Reshaping a small binder for a bacterial cytochrome c

The target, a cytochrome c from Pseudomonadota: MNPSHHRLATDSLMALAGLALLALPTPSSAAPNHPDPRQSLGFTPEEQAIFLGDMRHMLGSVQQILRGIADDDREMIIAAAQRSGNRMARNTPESIRAKTPPEFRAIGGPMHLAFEEIAVRAEVDPLEDITAMTAEAMNQCMACHAQFRVD

The starting design, a 73-residue minibinder: MDRRLLRAQLELLMYYPFDDEELRKALKKVMEEYGISVSDLIAILKEMKERADPEDREGIERLIRVLEEIRSE

Folding the sequences together gives this model.
């Protein structure tokens, strides 16, 4: 056996492996097939993008409320809560609102109102009470996310 | 009584696509929760309408009309 031949083949394989890593297609998704029993809201792709944007803003509100609690910054708590309150509901396009069933509204309305209450009470209430109100508002997040899907 | 939370609740009723039956039930529940008469609630909504952006006034007027129907029952 020729040792030089093995080293050349090894070097070629490493160079090909390097180029192959740069040129290889991305791996196929291996995501599991999970049947989803949640009720579809039937949003178009454009409506989904708008609604999911609001979901990200609500998650941001929760994060900023918790940041404000940790930093003893009541103005941050109030501003963060207001972003997910009634103004978000007011700004929802009518095409999206028309697709919300009564069961969705029974959760969504109280959710926005919970953020309004946090904004009002964060002015003076003990921060441990604001923490508890935030945790309770997140129960509404969990209830809605257990029941509905946008697609 | 904290009027800010009452106003927030009334605003929410204006923003969701409730039909009149849903609004009647919700407004009766608000009156029970806050211990407020239909006439006092109408007065609060008229105050809100005077300060509202023009685009919100129609929604407030709808709430007032539903309350006027409740009052006439």
């Amino acid at each position: 056996m020729n040792p030089s031949h093995h080293r050349l083949a090894t070097d070629s394989l490493m160079a090909l492996a390097g180029l192959a890593l740069l040129a290889l297609p991305t791996p196929s998704s291996a995501a599991p097939n999970h049947p989803d029993p949640r009720q579809s809201l039937g949003f178009t792709p454009e409506e989904q993008a708008i609604f999911l944007g609001d979901m990200r803003h609500m998650l941001g509100s929760v994060q900023q409320i918790l940041r404000g609690i940790a930093d003893d910054d009541r103005e941050m708590i109030i501003a963060a809560a207001q972003r997910s309150g009634n103004r978000m509901a007011r700004n929802t396009p009518e095409s999206i609102r028309a697709k919300t069933p009564p069961e969705f509204r029974a959760i969504g309305g109280p959710m926005h109102l919970a953020f309004e209450e946090i904004a009002v009470r964060a002015e003076v209430d003990p921060l441990e009470d604001i923490t508890a109100m935030t945790a309770e508002a997140m129960n509404q997040c969990m209830a809605c996310h257990a029941q509905f899907r946008v697609d | 009584m904290d009027r800010r939370l009452l106003r927030a609740q009334l605003e929410l009723l204006m923003y969701y696509p409730f039909d009149d039956e849903e609004l009647r039930k919700a407004l009766k529940k608000v009156m029970e929760e806050y211990g407020i008469s239909v006439s006092d609630l109408i007065a609060i909504l008229k105050e809100m309408k005077e300060r509202a952006d023009p685009e919100d006034r129609e929604g407030i007027e709808r709430l007032i009309r539903v309350l006027e129907e409740i009052r006439s029952e």

The site is mostly helical. It runs from Asn86 and Arg90, past Arg97 and Arg105, across Gly108, Gly109 and Leu113, to Val120 and the acidic Glu116, Glu117 and Glu123. The binder meets it with its first helix, the following loop, and parts of its second and fourth helices. Throughout, residues numbered 86 and above are the target's, and lower numbers are the binder's.

Every structure and binding effect here is computed rather than measured. Each round mutates the best design so far, called the reference, and is compared with it.

Round 1 changes leucine 5 to tyrosine and aspartate 56 to glutamate. The predicted grip loosens sharply. Leu5, on the first helix, lay against Glu117 and Val120, while Asp56, on the fourth, formed a salt bridge with Arg90. The variant cannot be placed reliably on the target, so its contacts offer no explanation.

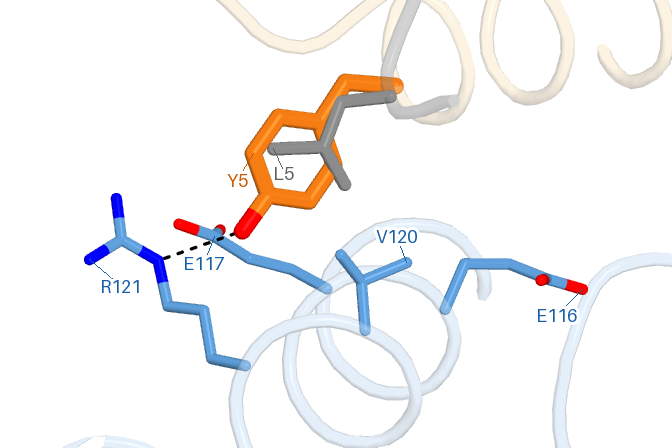
Leucine 5 to tyrosine near Glu117 and Val120, with the old side chain gray, the new one orange and target residues blue. Only one of the repeated predictions is pictured each time, with dashes for its possible hydrogen bonds; a bond that most other predictions lack is treated as absent in the text.

Round 2, glutamine 9 to histidine and proline 17 to tyrosine, brings a predicted affinity gain. His9 rests on Leu113 as the glutamine did. In the loop, Pro17 touched Arg97, whereas Tyr17 lies against Arg105. Aromatic rings pair well with arginine's flat, charged end, which may help, though either mutation could be responsible. Both enter the reference.

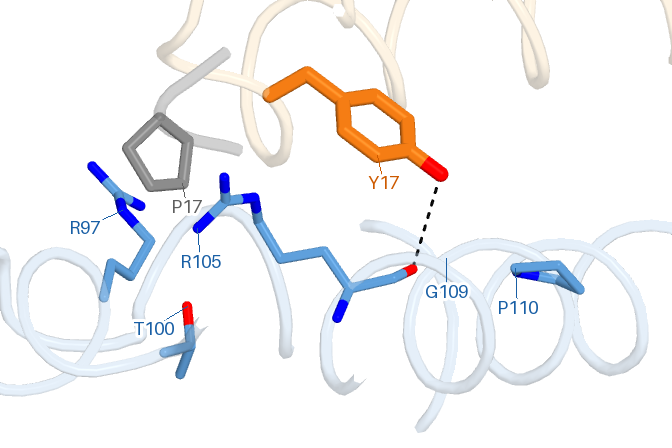
Proline 17 to tyrosine, with Arg97, Thr100 and Arg105.

Round 3 tries arginine 4 to histidine, leucine 12 to methionine and phenylalanine 18 to tryptophan, and computes as worse than the reference. Met12 stays on Gly109, trading His112 for Leu113, and Trp18 reaches beyond Arg97 to Glu94 and Arg105. His4 keeps Val120 but loses the salt bridge to Glu123, a loss that may outweigh the added contacts.

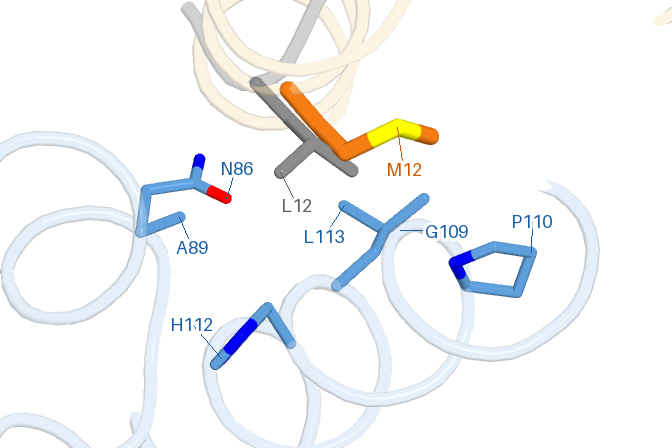
Leucine 12 to methionine, with Gly109, His112 and Leu113.

Round 4 alters alanine 8 to valine, phenylalanine 18 to tyrosine and lysine 29 to glutamine. The modelled hold tightens. Val8 keeps the backbone hydrogen bond to Asn86 and the contact with Glu116, and its larger, greasy side chain also reaches Val120. The ring at 18 moves from Arg97 to Arg105, while position 29 stays clear of the target. Together these apparently outweigh a new, potentially repulsive approach of Glu33 to Glu117. All three mutations carry forward.

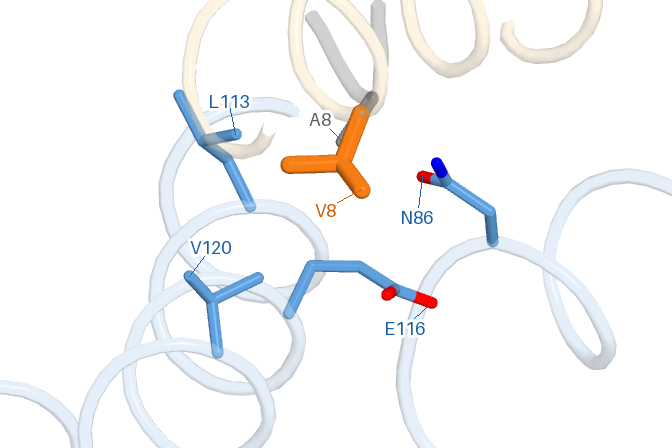
Alanine 8 to valine, with Asn86, Glu116 and Val120.

Round 5, leucine 12 to valine and glutamate 22 to tryptophan, signals a large loss of predicted affinity. Val12 still touches Gly109 and Leu113. On the second helix, however, Glu22's salt bridge to Arg105 gives way to tryptophan resting on Pro102, and Val8 slips off Val120. The missing charge pair is a plausible cause.

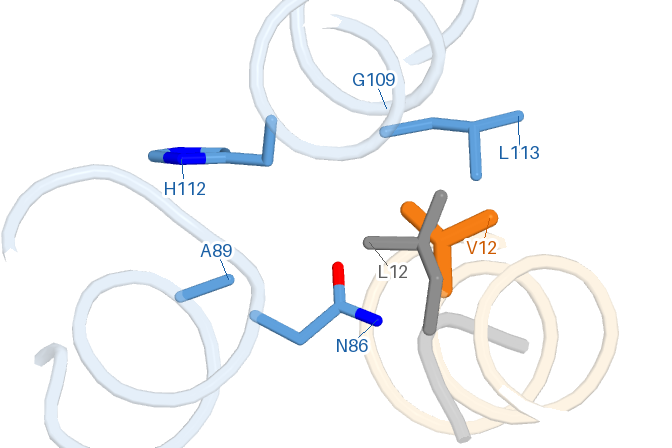
Leucine 12 to valine, with Gly109 and Leu113.

Round 6 tests histidine 9 to asparagine and tyrosine 16 to histidine, and is predicted to bind far worse. Asn9 remains on Leu113. The loop's Tyr16 covered Arg105, Gly108, Gly109 and His112; histidine hydrogen-bonds to the Arg105 backbone but gives up Gly108 and His112. Glycines leave a flat surface that a broader ring probably covers better.

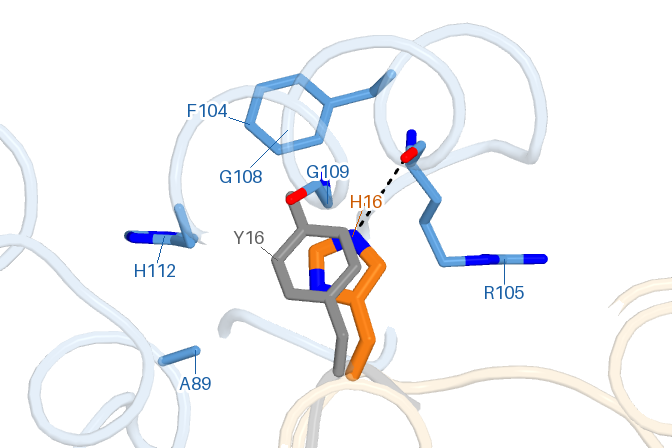
Tyrosine 16 to histidine, with Arg105, Gly108, Gly109 and His112.

Round 7 changes tyrosine 16 to leucine, tyrosine 17 to phenylalanine and aspartate 19 to asparagine. The computed grip weakens greatly. Leu16 holds only Gly109. Tyr17 both touched and hydrogen-bonded to Arg97 in this reference, but phenylalanine, lacking the hydroxyl, finds no lasting partner. Neutral Asn19 drops a salt bridge to Arg105. With so much of the loop disengaged, the blame cannot be divided.

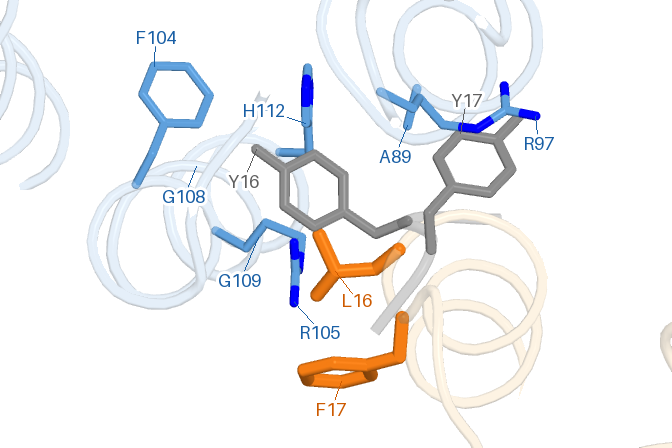
Tyrosine 16 to leucine and tyrosine 17 to phenylalanine, with Arg97, Arg105, Gly109 and His112.

Round 8, leucine 5 to isoleucine and glutamate 22 to glutamine, points to lower predicted affinity. Ile5 keeps Glu117 and Val120 and adds Arg121. Gln22, shaped like glutamate but uncharged, leaves Arg105 and hydrogen-bonds to the Pro102 backbone, again suggesting that charge matters here.

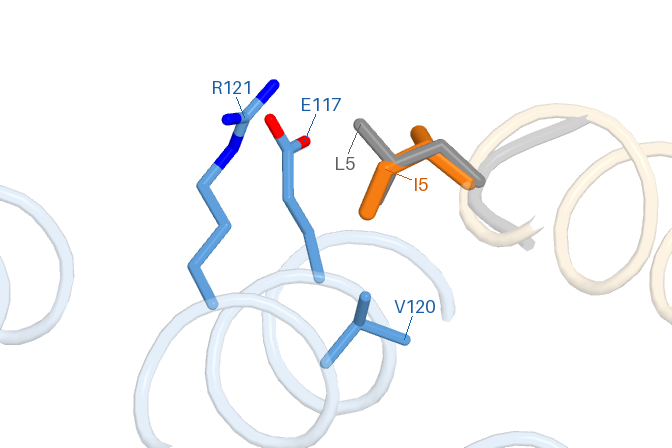
Leucine 5 to isoleucine, with Glu117, Val120 and Arg121.

Round 9 combines leucine 5 to tyrosine, tyrosine 15 to glutamine and glutamate 22 to valine, and models far below the reference. No trustworthy complex emerges. The mutations remove a ring from Asn86, Ala89 and Arg90 and an acid from Arg105. Tyr5 also accompanied the uncertain placement in round 1, so it may be too bulky, though it is never tested alone.

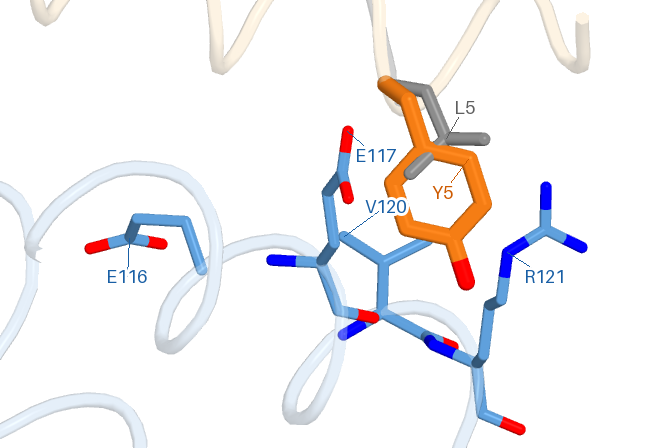
Leucine 5 to tyrosine near Glu117 and Val120, with the variant laid onto the earlier design's pose.

Round 10 alters leucine 12 to lysine, tyrosine 18 to arginine and glutamate 22 to aspartate. The expected hold slackens severely. Again the binder has no dependable position, so we can only infer why: lysine brings a charge to the nonpolar patch at Gly109 and Leu113, arginine could repel Arg105, and aspartate shortens the acid that reached it.

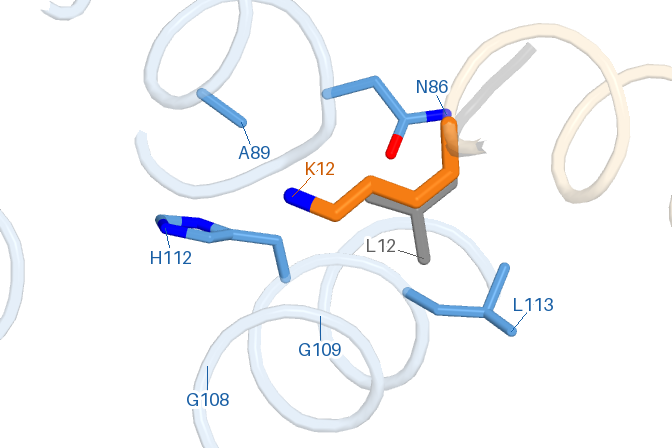
Leucine 12 to lysine, with Gly109, His112 and Leu113.

Round 11, tyrosine 15 to leucine and arginine 62 to asparagine, registers a predicted affinity loss. Position 62 is off the interface before and after. Leu15, at the end of the first helix, keeps Asn86 and Arg90 but loses Ala89, and Val8 and Tyr17 shed packing too. Glu11 gains bonds to Asn86 and Arg90, apparently too little to replace the ring.

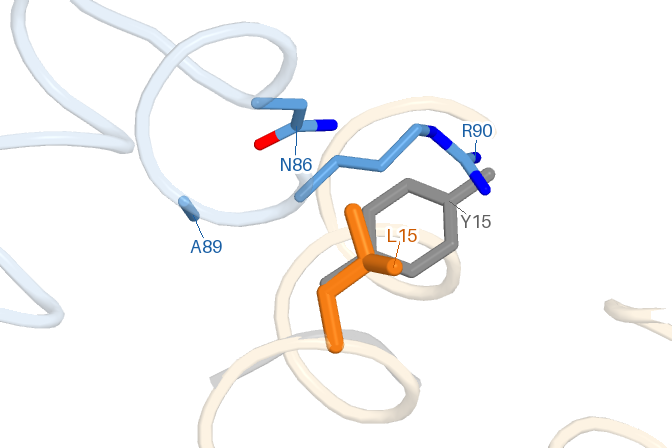
Tyrosine 15 to leucine, with Asn86, Ala89 and Arg90.

Round 12 tries leucine 5 to glycine and aspartate 53 to serine, and its computed binding is weaker. Position 53, in a loop, only grazes Arg90 either way. Gly5 loses Glu117 and scarcely reaches Val120. Glycine removes the packing side chain and tends to destabilize helices, making it the likelier cause.

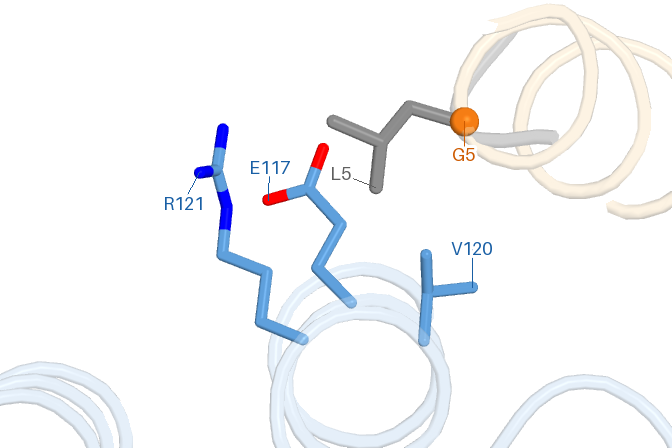
Leucine 5 to glycine, with Glu117 and Val120.

Round 13 changes tyrosine 18 to asparagine and glutamate 22 to histidine. The predicted grip becomes much looser. Both positions let go of Arg105: Asn18 just brushes Glu94, and His22 settles on Pro102. Val8 and Tyr17 lose packing as well. Stripping a ring and an acid from the same arginine probably unsettles the wider interface.

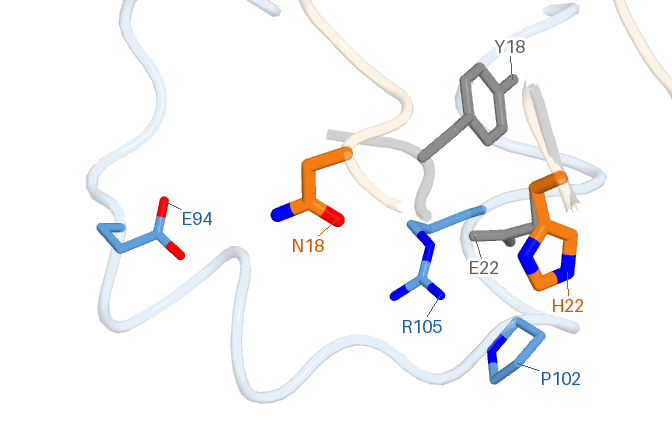
Tyrosine 18 to asparagine and glutamate 22 to histidine, with Glu94, Pro102 and Arg105, the old binder laid onto the new pose.

Round 14, tyrosine 17 to asparagine, glutamate 55 to methionine and aspartate 56 to serine, leaves predicted affinity about the same. Asn17 stays on Arg97, hydrogen-bonding to its backbone, while its own backbone bonds to Arg105. Positions 55 and 56 lose their salt bridges to Arg90, but Met55 lies against it and Asp53 supplies a new bridge, which may compensate. The reference is unchanged.

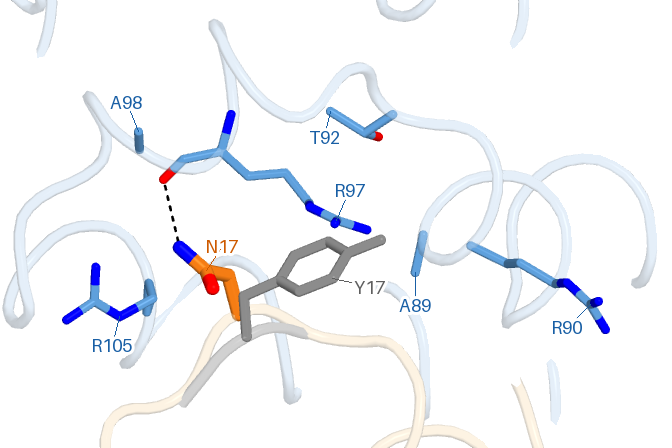
Tyrosine 17 to asparagine, with Arg97 and Arg105.

Round 15 tests leucine 12 to asparagine and serine 72 to alanine, and is predicted to bind better than the reference. Leucine simply sat on Gly109 and Leu113. Asn12 keeps Leu113 and hydrogen-bonds to both Asn86 and the Gly109 backbone, so a small amide seems to suit polar groups that leucine could not satisfy. Tyr17 also gains a backbone bond to Arg105. Position 72 makes no lasting contact, making Asn12 the likelier contributor. Both mutations are kept.

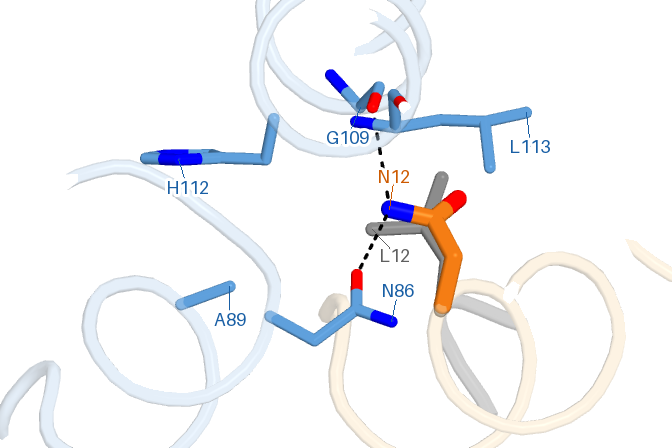
Leucine 12 to asparagine, with Asn86, Gly109 and Leu113.

Round 16 alters arginine 4 to lysine and glutamate 61 to glutamine. The modelled hold loosens greatly. Lys4 preserves both the Val120 contact and the Glu123 salt bridge, and position 61 stays away from the target. Tyr17 loses packing against Thr92, Thr100 and Arg105, but the contacts do not explain how these mild mutations cause that.

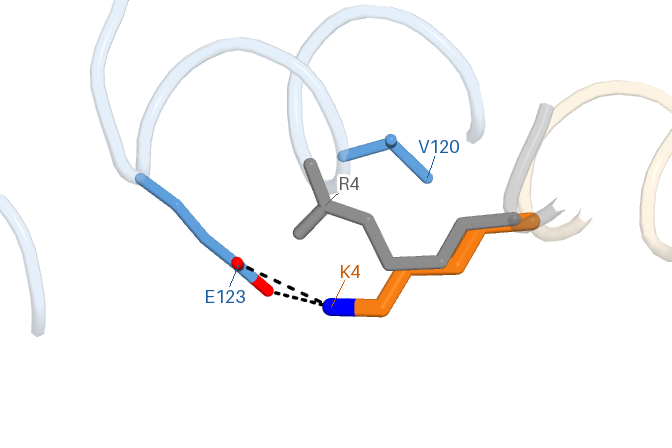
Arginine 4 to lysine, with Val120 and Glu123.

Round 17, glutamate 11 to histidine, asparagine 12 to histidine and tyrosine 17 to asparagine, gives a drop in predicted affinity. Position 11 only skims Asn86 in either form. His12 retains the bond to the Gly109 backbone but loses the one to Asn86. Asn17 gives up Thr92 and Thr100, and Tyr18 leaves Arg105. Since Asn17 was tolerated in round 14, the change at 12 may matter more.

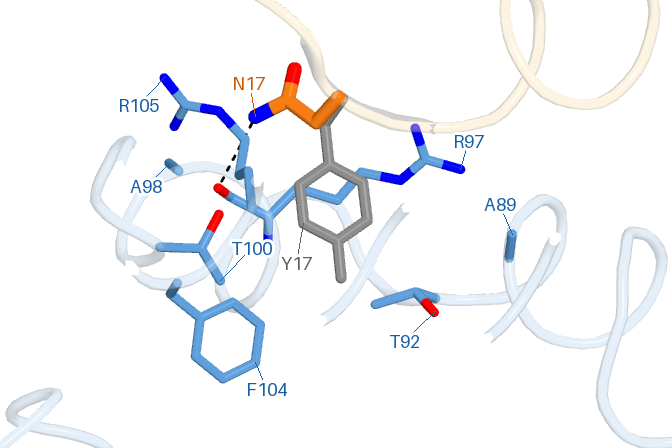
Tyrosine 17 to asparagine, with Thr92, Arg97, Thr100 and Arg105.

The best design overall is the round 15 variant, which has a confidently modelled interface and is predicted to bind far better than the start. It carries Val8, His9, Asn12, Tyr17, Tyr18, Gln29 and Ala72.

Its sequence: MDRRLLRVHLENLMYYYYDDEELRKALKQVMEEYGISVSDLIAILKEMKERADPEDREGIERLIRVLEEIRAE

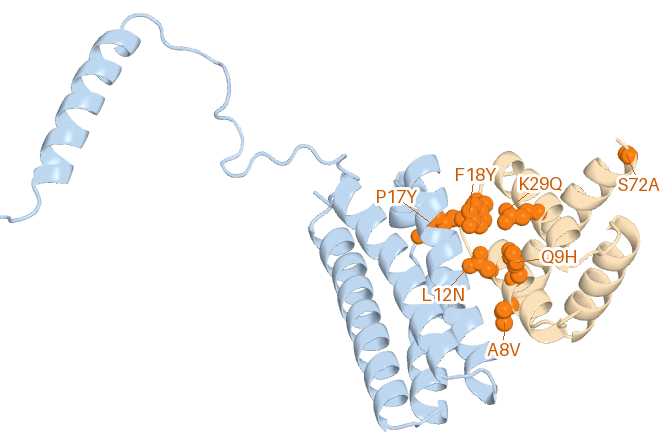
The whole final complex, with the target pale blue, the binder pale orange and side chains that differ from the start as orange spheres.

What does this target want? Mutations always came in groups, so single-position preferences are inferences. Along the first helix, the predictions favor arginine at 4 beside Glu123, leucine at 5 and valine at 8 against Val120, histidine at 9 on Leu113, asparagine at 12 linking Asn86 to Gly109, and tyrosine at 15 over Arg90. In the loop, they favor a broad tyrosine at 16 across the glycines, and tyrosines at 17 and 18 among the arginines, though 17 can accept asparagine. They also favor acids at 19 and 22 for Arg105, and one near Arg90, whose exact position seems flexible.

The predictions argue against tyrosine or glycine at 5, lysine at 12, smaller side chains at 15, 16 or 18 and, most consistently, replacing Glu22: every variant that does so is predicted to bind more weakly.